User: Which surface of the target, a bacterial small basic protein, does this antibody Fv cover?

Target: MGRNKKLRKRVAGLEEQITLHRAKIAHERMESAPDRQLLRKWAKDITVWEKQIARLKAKLPGKGEKK

Starting design: VH: QVQLPESGPRLVKPSETLSLTCSVSGELYSFYTQMWTWIRQHPGKGLEWIGNILGNLFIQYSPSLKTRLTISIDTSKNQFYLRLNSATAADTAVYYCARLHQSVDEESGLFYYMDVWGQGTTVTVSS VL: DIVMTQSPLSLPVTPGEPASISCRSSQSVKNEFGQNAVDWYLQKPGQSPQLLIYLNSNRFSGVPDRFSGSGSGTYFTLKISRVEAEDVGVYYCMQNLQYPYTFGQGTKVEIK

Predicted starting complex, target first:
């Protein structure tokens, strides 16, 4: 698997994790007594993954390639 | 620049279904991973939140509308939709779609805001 | 439901002078990080709403520093230190802590 393909696959996996956590956070905030420690943990997880995506994307060719 | 034009019939008869489309375009990171929202504004009144959608993972409806309301998404077209059944005159409003940005920051935590709005479309429910 | 009550509903202003708009919530809007989940939007004539302030006191990107938000508990204030002609429009506060999310009634700011 080429370097750019591996990087894109890893970014997609991180984006999927972020999206799943955003949904989990949204569901938990609808509870009558949301677990605040869990919400804090999930928010921190998203922050870590967003930073990692930014680093990985800096290694890729510019956007705007034909799809 | 992200753009969110709303479209659909401008006149709806009472008891019929109000149907709107929000078409999202522009410099968009990922349509599926962002939360999208519908807001409406009644004549001479303020703003009212209608509902949110995040891909096929999460849908949230205003309790006052949820029995008549369906929000859906088509990620292949970058579109999301509003259907409001059994329309009445009380549903006459300007309808906006917007991006509900979910931001996470170690200092501020988790917070939401509508950072991009459509131009709005007026729907009149009248005989 | 959390009710957001704005005051005043109409605010005539003179350019160059300060303006203040208040928003009261029917219960606490403090989130799990201790921040007040209150946002302020401006709808200029003929335009869609635009974000000014999020989390009570943070200016959104591109918003002039004459706009500021403050408050705690259930009482929140948007201030304009020196009103300009382009600041006319309807200002809305919004809570986004608790489902269903709710807006204040709006405050119409107009010259004179």
């Amino acid at each position: 698997m080429g370097r750019n393909k591996k990087l894109r696959k890893r970014v997609a996996g991180l984006e999927e994790q972020i999206t799943l956590h955003r949904a989990k956070i949204a569901h938990e905030r609808m509870e009558s007594a949301p677990d605040r420690q869990l919400l804090r943990k999930w928010a921190k997880d998203i922050t870590v993954w967003e930073k990692q995506i930014a680093r990985l994307k800096a290694k890729l060719p510019g956007k705007g390639e034909k799809k | 620049q992200v753009q969110l034009p709303e479209s659909g019939p401008r006149l709806v008869k009472p008891s019929e279904t109000l149907s709107l489309t929000c078409s999202v375009s522009g410099e968009l990171y990922s349509f599926y991973t962002q939360m999208w929202t519908w807001i409406r504004q009644h004549p001479g009144k303020g703003l009212e939140w209608i509902g949110n959608i995040l891909g096929n993972l999460f849908i949230q409806y205003s309790p006052s509308l949820k029995t008549r309301l369906t929000i859906s998404i088509d990620t292949s077209k970058n579109q999301f939709y509003l259907r409001l059944n059994s329309a009445t005159a009380a549903d006459t409003a300007v309808y906006y779609c917007a991006r509900l940005h979910q931001s996470v920051d170690e200092e501020s935590g988790l917070f939401y805001y509508m950072d991009v709005w459509g131009q709005g479309t007026t729907v009149t429910v009248s005989s | 439901d959390i009710v957001m009550t704005q005051s005043p509903l109409s605010l005539p202003v003179t350019p160059g002078e300060p303006a203040s708009i208040s928003c009261r919530s029917s219960q606490s809007v403090k989130n799990e990080f201790g921040q007040n989940a209150v946002d302020w939007y401006l709808q200029k004539p003929g335009q869609s709403p635009q974000l000014l302030i999020y989390l009570n006191s943070n200016r959104f990107s591109g918003v002039p520093d004459r706009f500021s938000g403050s408050g705690s508990g259930t009482y929140f204030t948007l201030k304009i230190s020196r009103v300009e002609a382009e600041d006319v429009g309807v200002y809305y506060c919004m809570q986004n802590l608790q489902y269903p999310y709710t807006f204040g009634q709006g405050t119409k700011v107009e010259i004179k």

Advisor: It covers a mostly helical surface where aliphatic side chains lie among arginines. All structures and changes in binding here are predictions, not measurements. Numbering runs sequentially along each chain, without an antibody scheme. Each variant builds on the best design so far, the incumbent.

User: Does binding get worse or better with light-chain Asn31 to Asp?

Advisor: Better, the prediction says, so Asp is carried forward. Neither residue steadily contacts the target, but neighbouring light-chain Glu32 gains contact with target Pro34, and light-chain Phe33 with target Arg36. Extra negative charge may suit this arginine-rich patch.

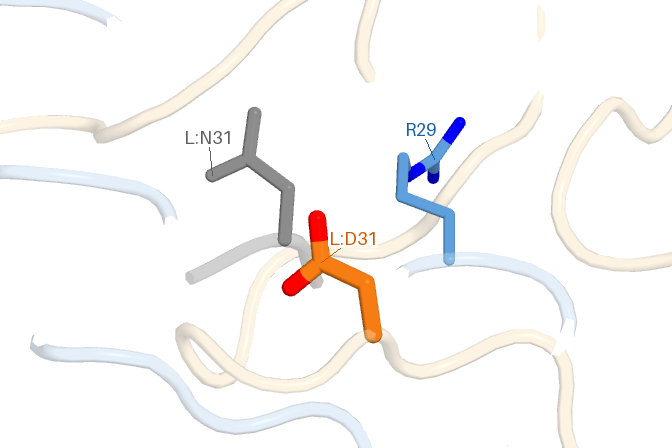
Light-chain Asn31 to Asp near target Arg29, with the old side chain gray, the new orange and the target blue. In every panel, a dashed line is a polar contact in that particular model; the text follows the consensus of the predictions, so the two can differ.

User: Would heavy-chain Tyr32 to Ser plus Leu110 to Val bind less well than the incumbent?

Advisor: No, it is predicted to bind better, and both are kept. Heavy-chain Ser32 preserves a backbone hydrogen bond to target Thr19. The shorter valine stays against target Ile25, leaves Ala43 and adds a backbone hydrogen bond to Arg29. Smaller side chains may let the loops settle, though neither substitution is isolated.

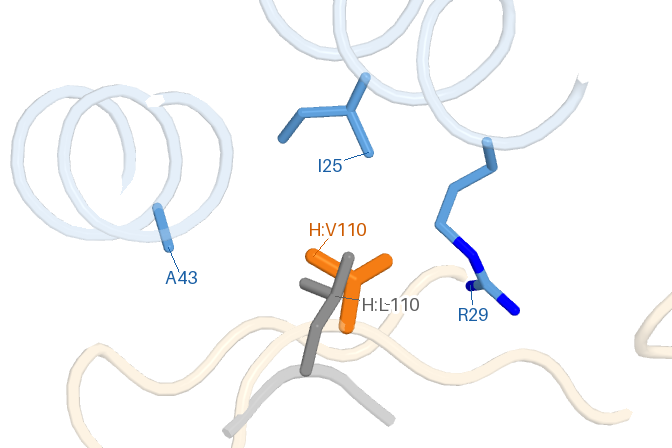
Heavy-chain Leu110 to Val, with target Ile25, Arg29 and Ala43.

User: Comment on whether heavy-chain Val104 to Asn and Val110 to Met, with light-chain Phe33 to Gln, favour binding.

Advisor: They strongly disfavour predicted binding. Asparagine trades target Ala43 for a hydrogen bond to Thr47, and methionine loses the backbone bond to target Arg29. Glutamine keeps target Arg40 but gives up the ring's contacts with Arg36 and Leu39. Lost nonpolar packing plausibly outweighs the new bond.

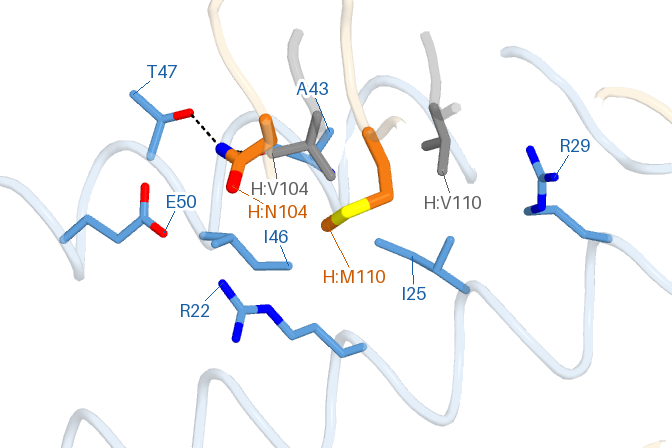
Heavy-chain Val104 to Asn and Val110 to Met, with target Ile25, Arg29, Ala43, Ile46 and Thr47.

User: Is binding worse or better with heavy-chain Thr33 to Gln and Val104 to Ile?

Advisor: Worse, as modelled. Isoleucine extends its reach to target Arg22 and Ile25. However, threonine rests against target Glu15 and Ile18 with a backbone hydrogen bond to Arg22, whereas the longer glutamine only grazes that helix, which may explain the decline.

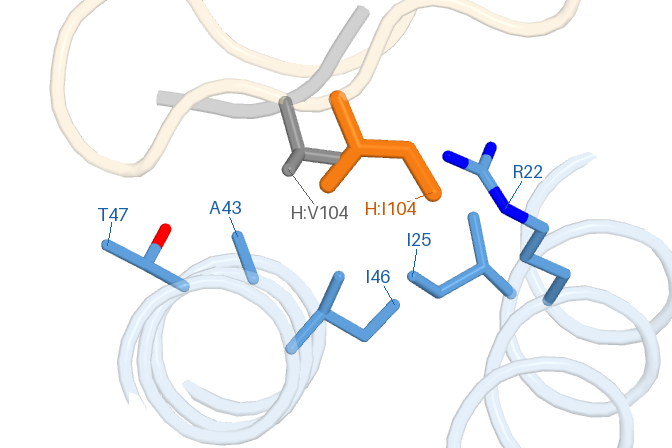
Heavy-chain Val104 to Ile, with target Arg22, Ile25, Ala43 and Ile46.

User: Would heavy-chain Leu57 to Tyr bind less well than the incumbent?

Advisor: No, it is expected to bind about as well, and leucine stays. Tyrosine retains target Thr19 and Leu20, loses Ala23 and hydrogen-bonds to Glu16, apparently an even exchange.

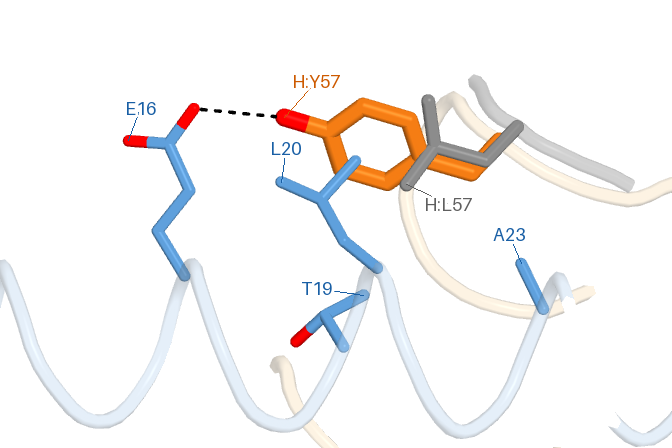
Heavy-chain Leu57 to Tyr, with target Glu16, Thr19, Leu20 and Ala23.

User: Do heavy-chain Ser30 to Lys, Phe111 to Tyr and Tyr112 to Phe favour or disfavour binding?

Advisor: They disfavour computed binding by a wide margin. Lysine turns serine's contact with target Glu15 into a salt bridge, but heavy-chain Thr33 loses that glutamate, and hydrogen bonds to target Thr19 and Arg22 disappear. The aromatic positions' faint contacts dwindle further. The salt bridge may come at its neighbours' expense.

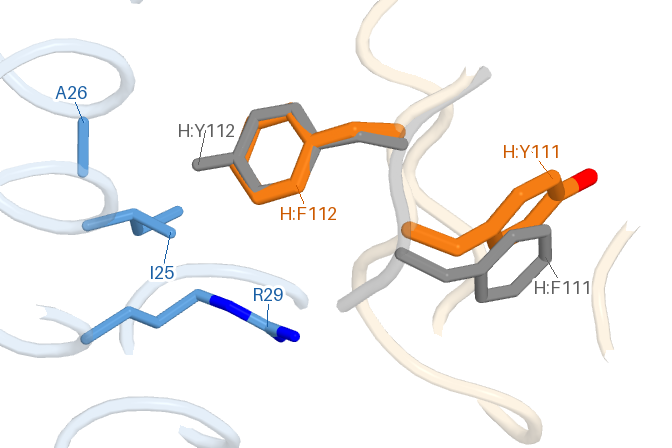
Heavy-chain Phe111 to Tyr and Tyr112 to Phe, with target Ile25, Ala26 and Arg29.

User: Does light-chain Gln35 to Leu make binding worse or better?

Advisor: Most likely neither, by prediction, so the incumbent stands. Neither side chain steadily touches the target, and a new backbone hydrogen bond between heavy-chain Tyr29 and target Lys57 brings no evident benefit.

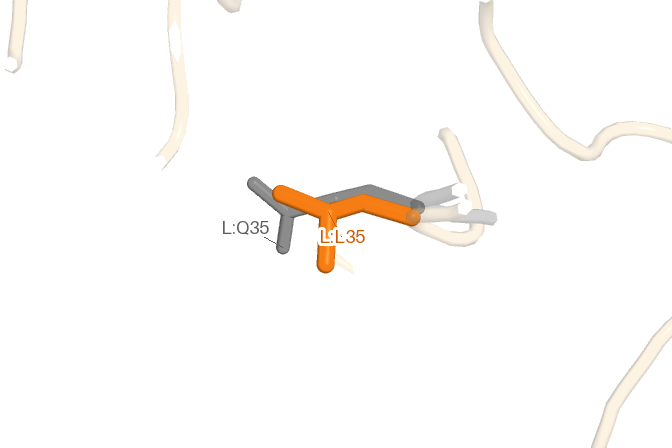
Light-chain Gln35 to Leu, with no target residue close enough to draw.

User: Would heavy-chain Leu54 to Phe, Phe58 to Val and Tyr112 to Gln bind less well than the incumbent?

Advisor: Yes, predicted binding is weaker. The new phenylalanine covers target Thr19, Arg22 and Ala23, as leucine does. Valine touches target Ala23 and Ala26 but misses His27 and Met30, which the old ring reaches. Glutamine loses tyrosine's faint contacts, and the pose shifts. Removing those rings may unseat the binder.

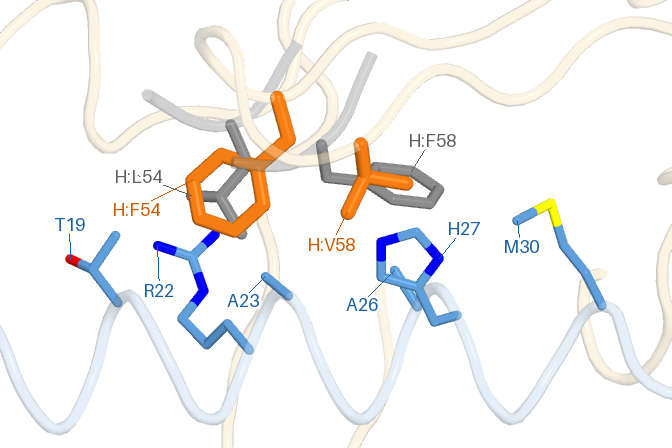
Heavy-chain Leu54 to Phe and Phe58 to Val, with target Thr19, Arg22, Ala23, Ala26, His27 and Met30.

User: Is binding worse or better with heavy-chain Ser32 to Lys and Gln102 to Arg?

Advisor: Far worse, as computed. Lysine loses the backbone bond to target Thr19. Arginine forms a salt bridge with target Glu50, but forfeits glutamine's hydrogen bond to the backbone of target Arg22 and brings positive charge beside that residue. The pose shifts, possibly through repulsion.

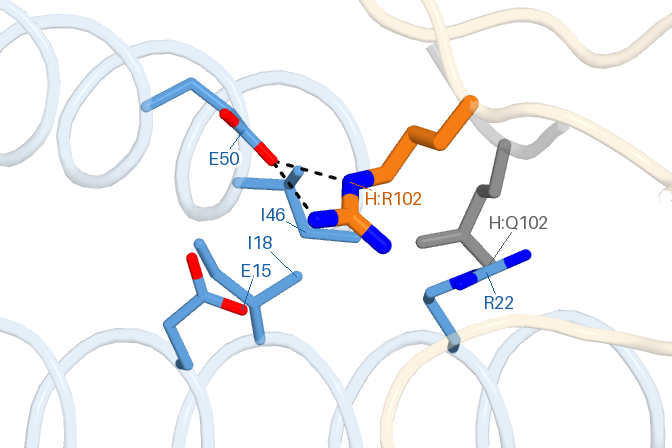
Heavy-chain Gln102 to Arg, the old binder overlaid on the new pose, with target Ile18, Arg22 and Glu50.

User: Comment on whether heavy-chain Leu28 to Ile and Phe111 to Leu, with light-chain Phe33 to Asp, favour binding.

Advisor: They heavily disfavour modelled binding. Both heavy-chain positions have little or no target contact before or after. Aspartate gains a salt bridge to target Arg40 but abandons Leu39, while light-chain Glu32 loses its bridge to target Arg29. Charge seems a poor replacement for the ring, though the other substitutions may contribute.

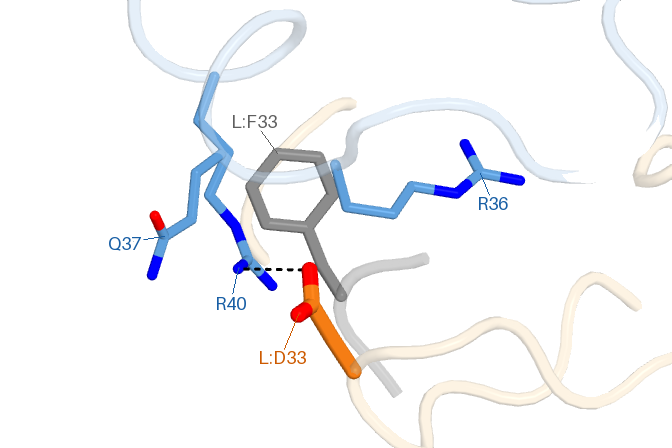
Light-chain Phe33 to Asp, the old binder overlaid on the new pose, with target Arg36, Gln37 and Arg40.

User: Would light-chain Asp31 to Ser bind less well than the incumbent?

Advisor: No, about as well in the prediction, and Asp stays. Aspartate only brushes target Arg29, and serine makes no lasting contact. Negative charge therefore seems dispensable here, and may not explain the earlier gain over asparagine.

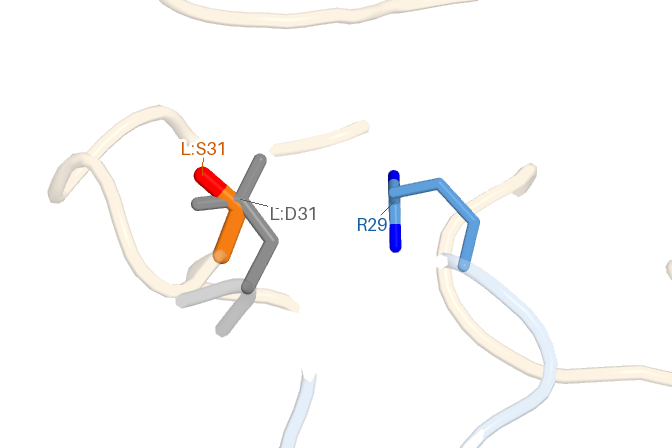
Light-chain Asp31 to Ser, with target Arg29.

User: Do heavy-chain Val104 to Ile, Ser108 to Tyr and Gly109 to Arg favour or disfavour binding?

Advisor: They favour predicted binding, and this variant becomes the incumbent. Where serine has no steady contact, tyrosine lies across target Arg40, Ala43, Lys44 and Thr47. Isoleucine keeps valine's contacts with target Ala43 and Ile46, and arginine, like glycine, has no regular partner. A ring suits the aliphatic stems of basic residues, a plausible source of the gain, though not an isolated one.

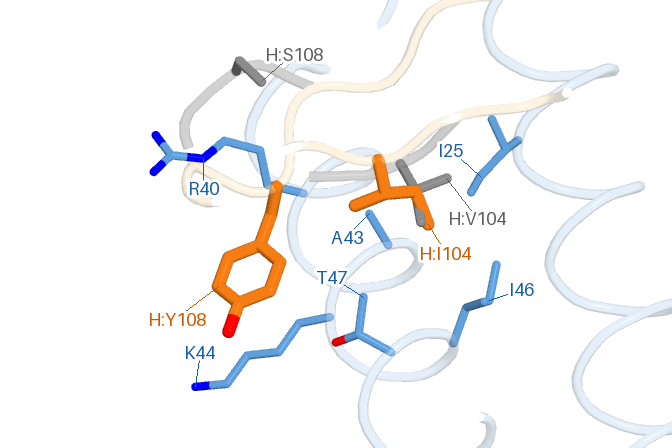
Heavy-chain Val104 to Ile and Ser108 to Tyr, with target Arg40, Ala43, Lys44, Ile46 and Thr47.

User: Does binding get worse or better with light-chain Phe33 to Trp?

Advisor: Neither, as modelled, so Phe remains. Tryptophan still lies against target Arg36 and Leu39 but loses Arg40. Either ring appears adequate, unlike the glutamine and aspartate variants, which both lose target Leu39.

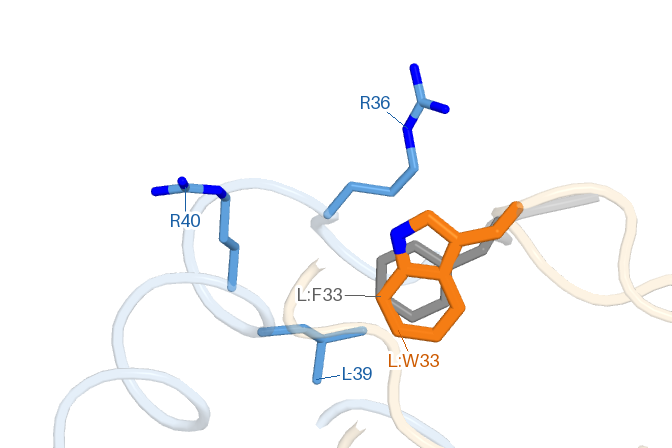
Light-chain Phe33 to Trp, with target Arg36, Leu39 and Arg40.

User: Would heavy-chain Thr33 to Asp and Tyr112 to Phe, with light-chain Asp31 to Met, bind less well than the incumbent?

Advisor: Yes, weaker binding is expected. The new aspartate touches target Thr19 but loses threonine's hold on Glu15, Ile18 and Arg22. Phenylalanine keeps target Arg29 and adds Ile25, while methionine finds no stable contact. As with glutamine earlier, replacing threonine may loosen this loop's fit.

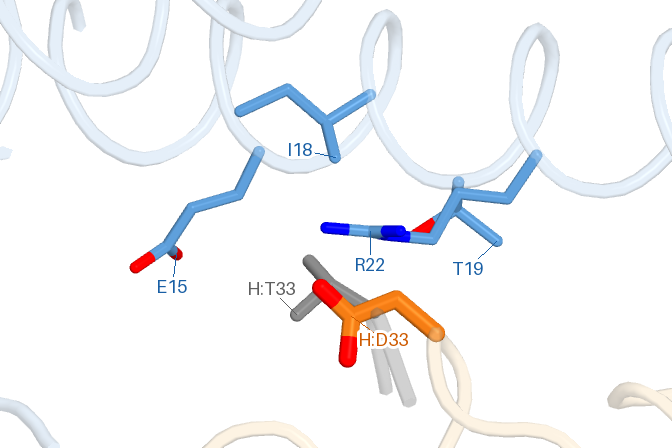
Heavy-chain Thr33 to Asp, with target Glu15, Ile18, Thr19 and Arg22.

User: Comment on whether heavy-chain Gln102 to Tyr and Ile104 to Val favour or disfavour binding.

Advisor: They are predicted to do neither, leaving the incumbent in place. Tyrosine loses the hydrogen bond to target Arg22's backbone but still contacts Arg22 and Ile25, and adds Ile46. Valine, losing target Ile46, only skims Ala43 and Thr47. The ring may compensate for those losses.

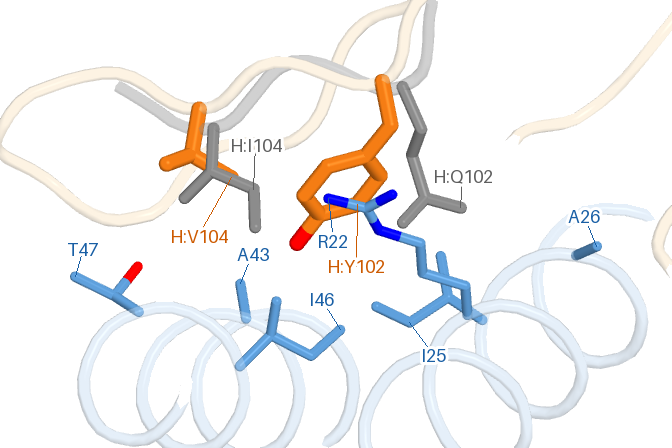
Heavy-chain Gln102 to Tyr and Ile104 to Val, with target Arg22, Ile25, Ala43, Ile46 and Thr47.

User: Is binding worse or better with heavy-chain Ile104 to Thr and Tyr108 to Phe?

Advisor: Most likely neither, as computed, so they are not kept. Threonine gives up isoleucine's packing for glancing contact with target Ala43 and Thr47. Phenylalanine covers the same residues as tyrosine, suggesting that the ring matters more than its hydroxyl.

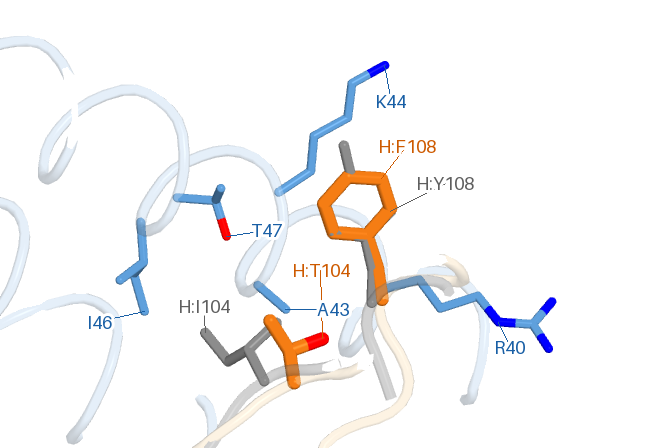
Heavy-chain Ile104 to Thr and Tyr108 to Phe, with target Arg40, Ala43, Lys44, Ile46 and Thr47.

User: Which design is best overall, and what does this target want?

Advisor: The best carries light-chain Asp31 and heavy-chain Ser32, Ile104, Tyr108, Arg109 and Val110. Its interface is confidently modelled, and it is predicted to bind far better than the start.

Final design: VH: QVQLPESGPRLVKPSETLSLTCSVSGELYSFSTQMWTWIRQHPGKGLEWIGNILGNLFIQYSPSLKTRLTISIDTSKNQFYLRLNSATAADTAVYYCARLHQSIDEEYRVFYYMDVWGQGTTVTVSS VL: DIVMTQSPLSLPVTPGEPASISCRSSQSVKDEFGQNAVDWYLQKPGQSPQLLIYLNSNRFSGVPDRFSGSGSGTYFTLKISRVEAEDVGVYYCMQNLQYPYTFGQGTKVEIK

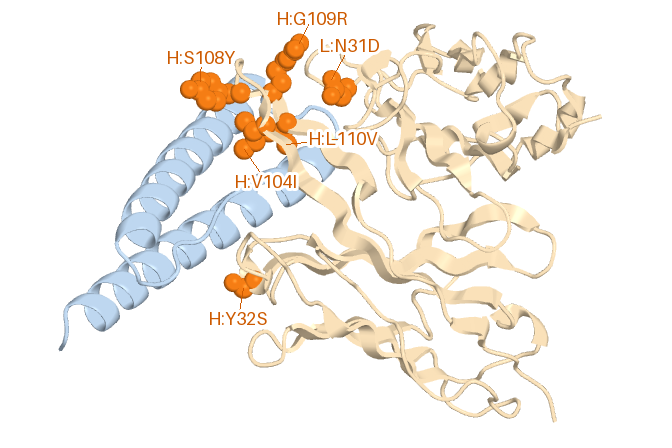
The final complex, target pale blue and binder pale orange, with side chains that differ from the start as orange spheres.

The predictions favour nonpolar contact along the helices: heavy-chain Leu54, Leu57 and Phe58 over the target face from Thr19 to Met30, a compact heavy-chain Val110 against target Ile25, and rings at heavy-chain 108 and light-chain 33 around target Arg40. They also favour small heavy-chain Ser32 and Thr33 with their backbone hydrogen bonds, an uncharged residue at heavy-chain 102, and acidic light-chain Glu32 paired with target Arg29.

They argue against positive charge at heavy-chain 30, 32 or 102, against replacing heavy-chain Thr33, and against removing the rings at heavy-chain 58 or light-chain 33, although each warning rests on combined substitutions. A new salt bridge does not appear to repay lost packing and hydrogen bonds.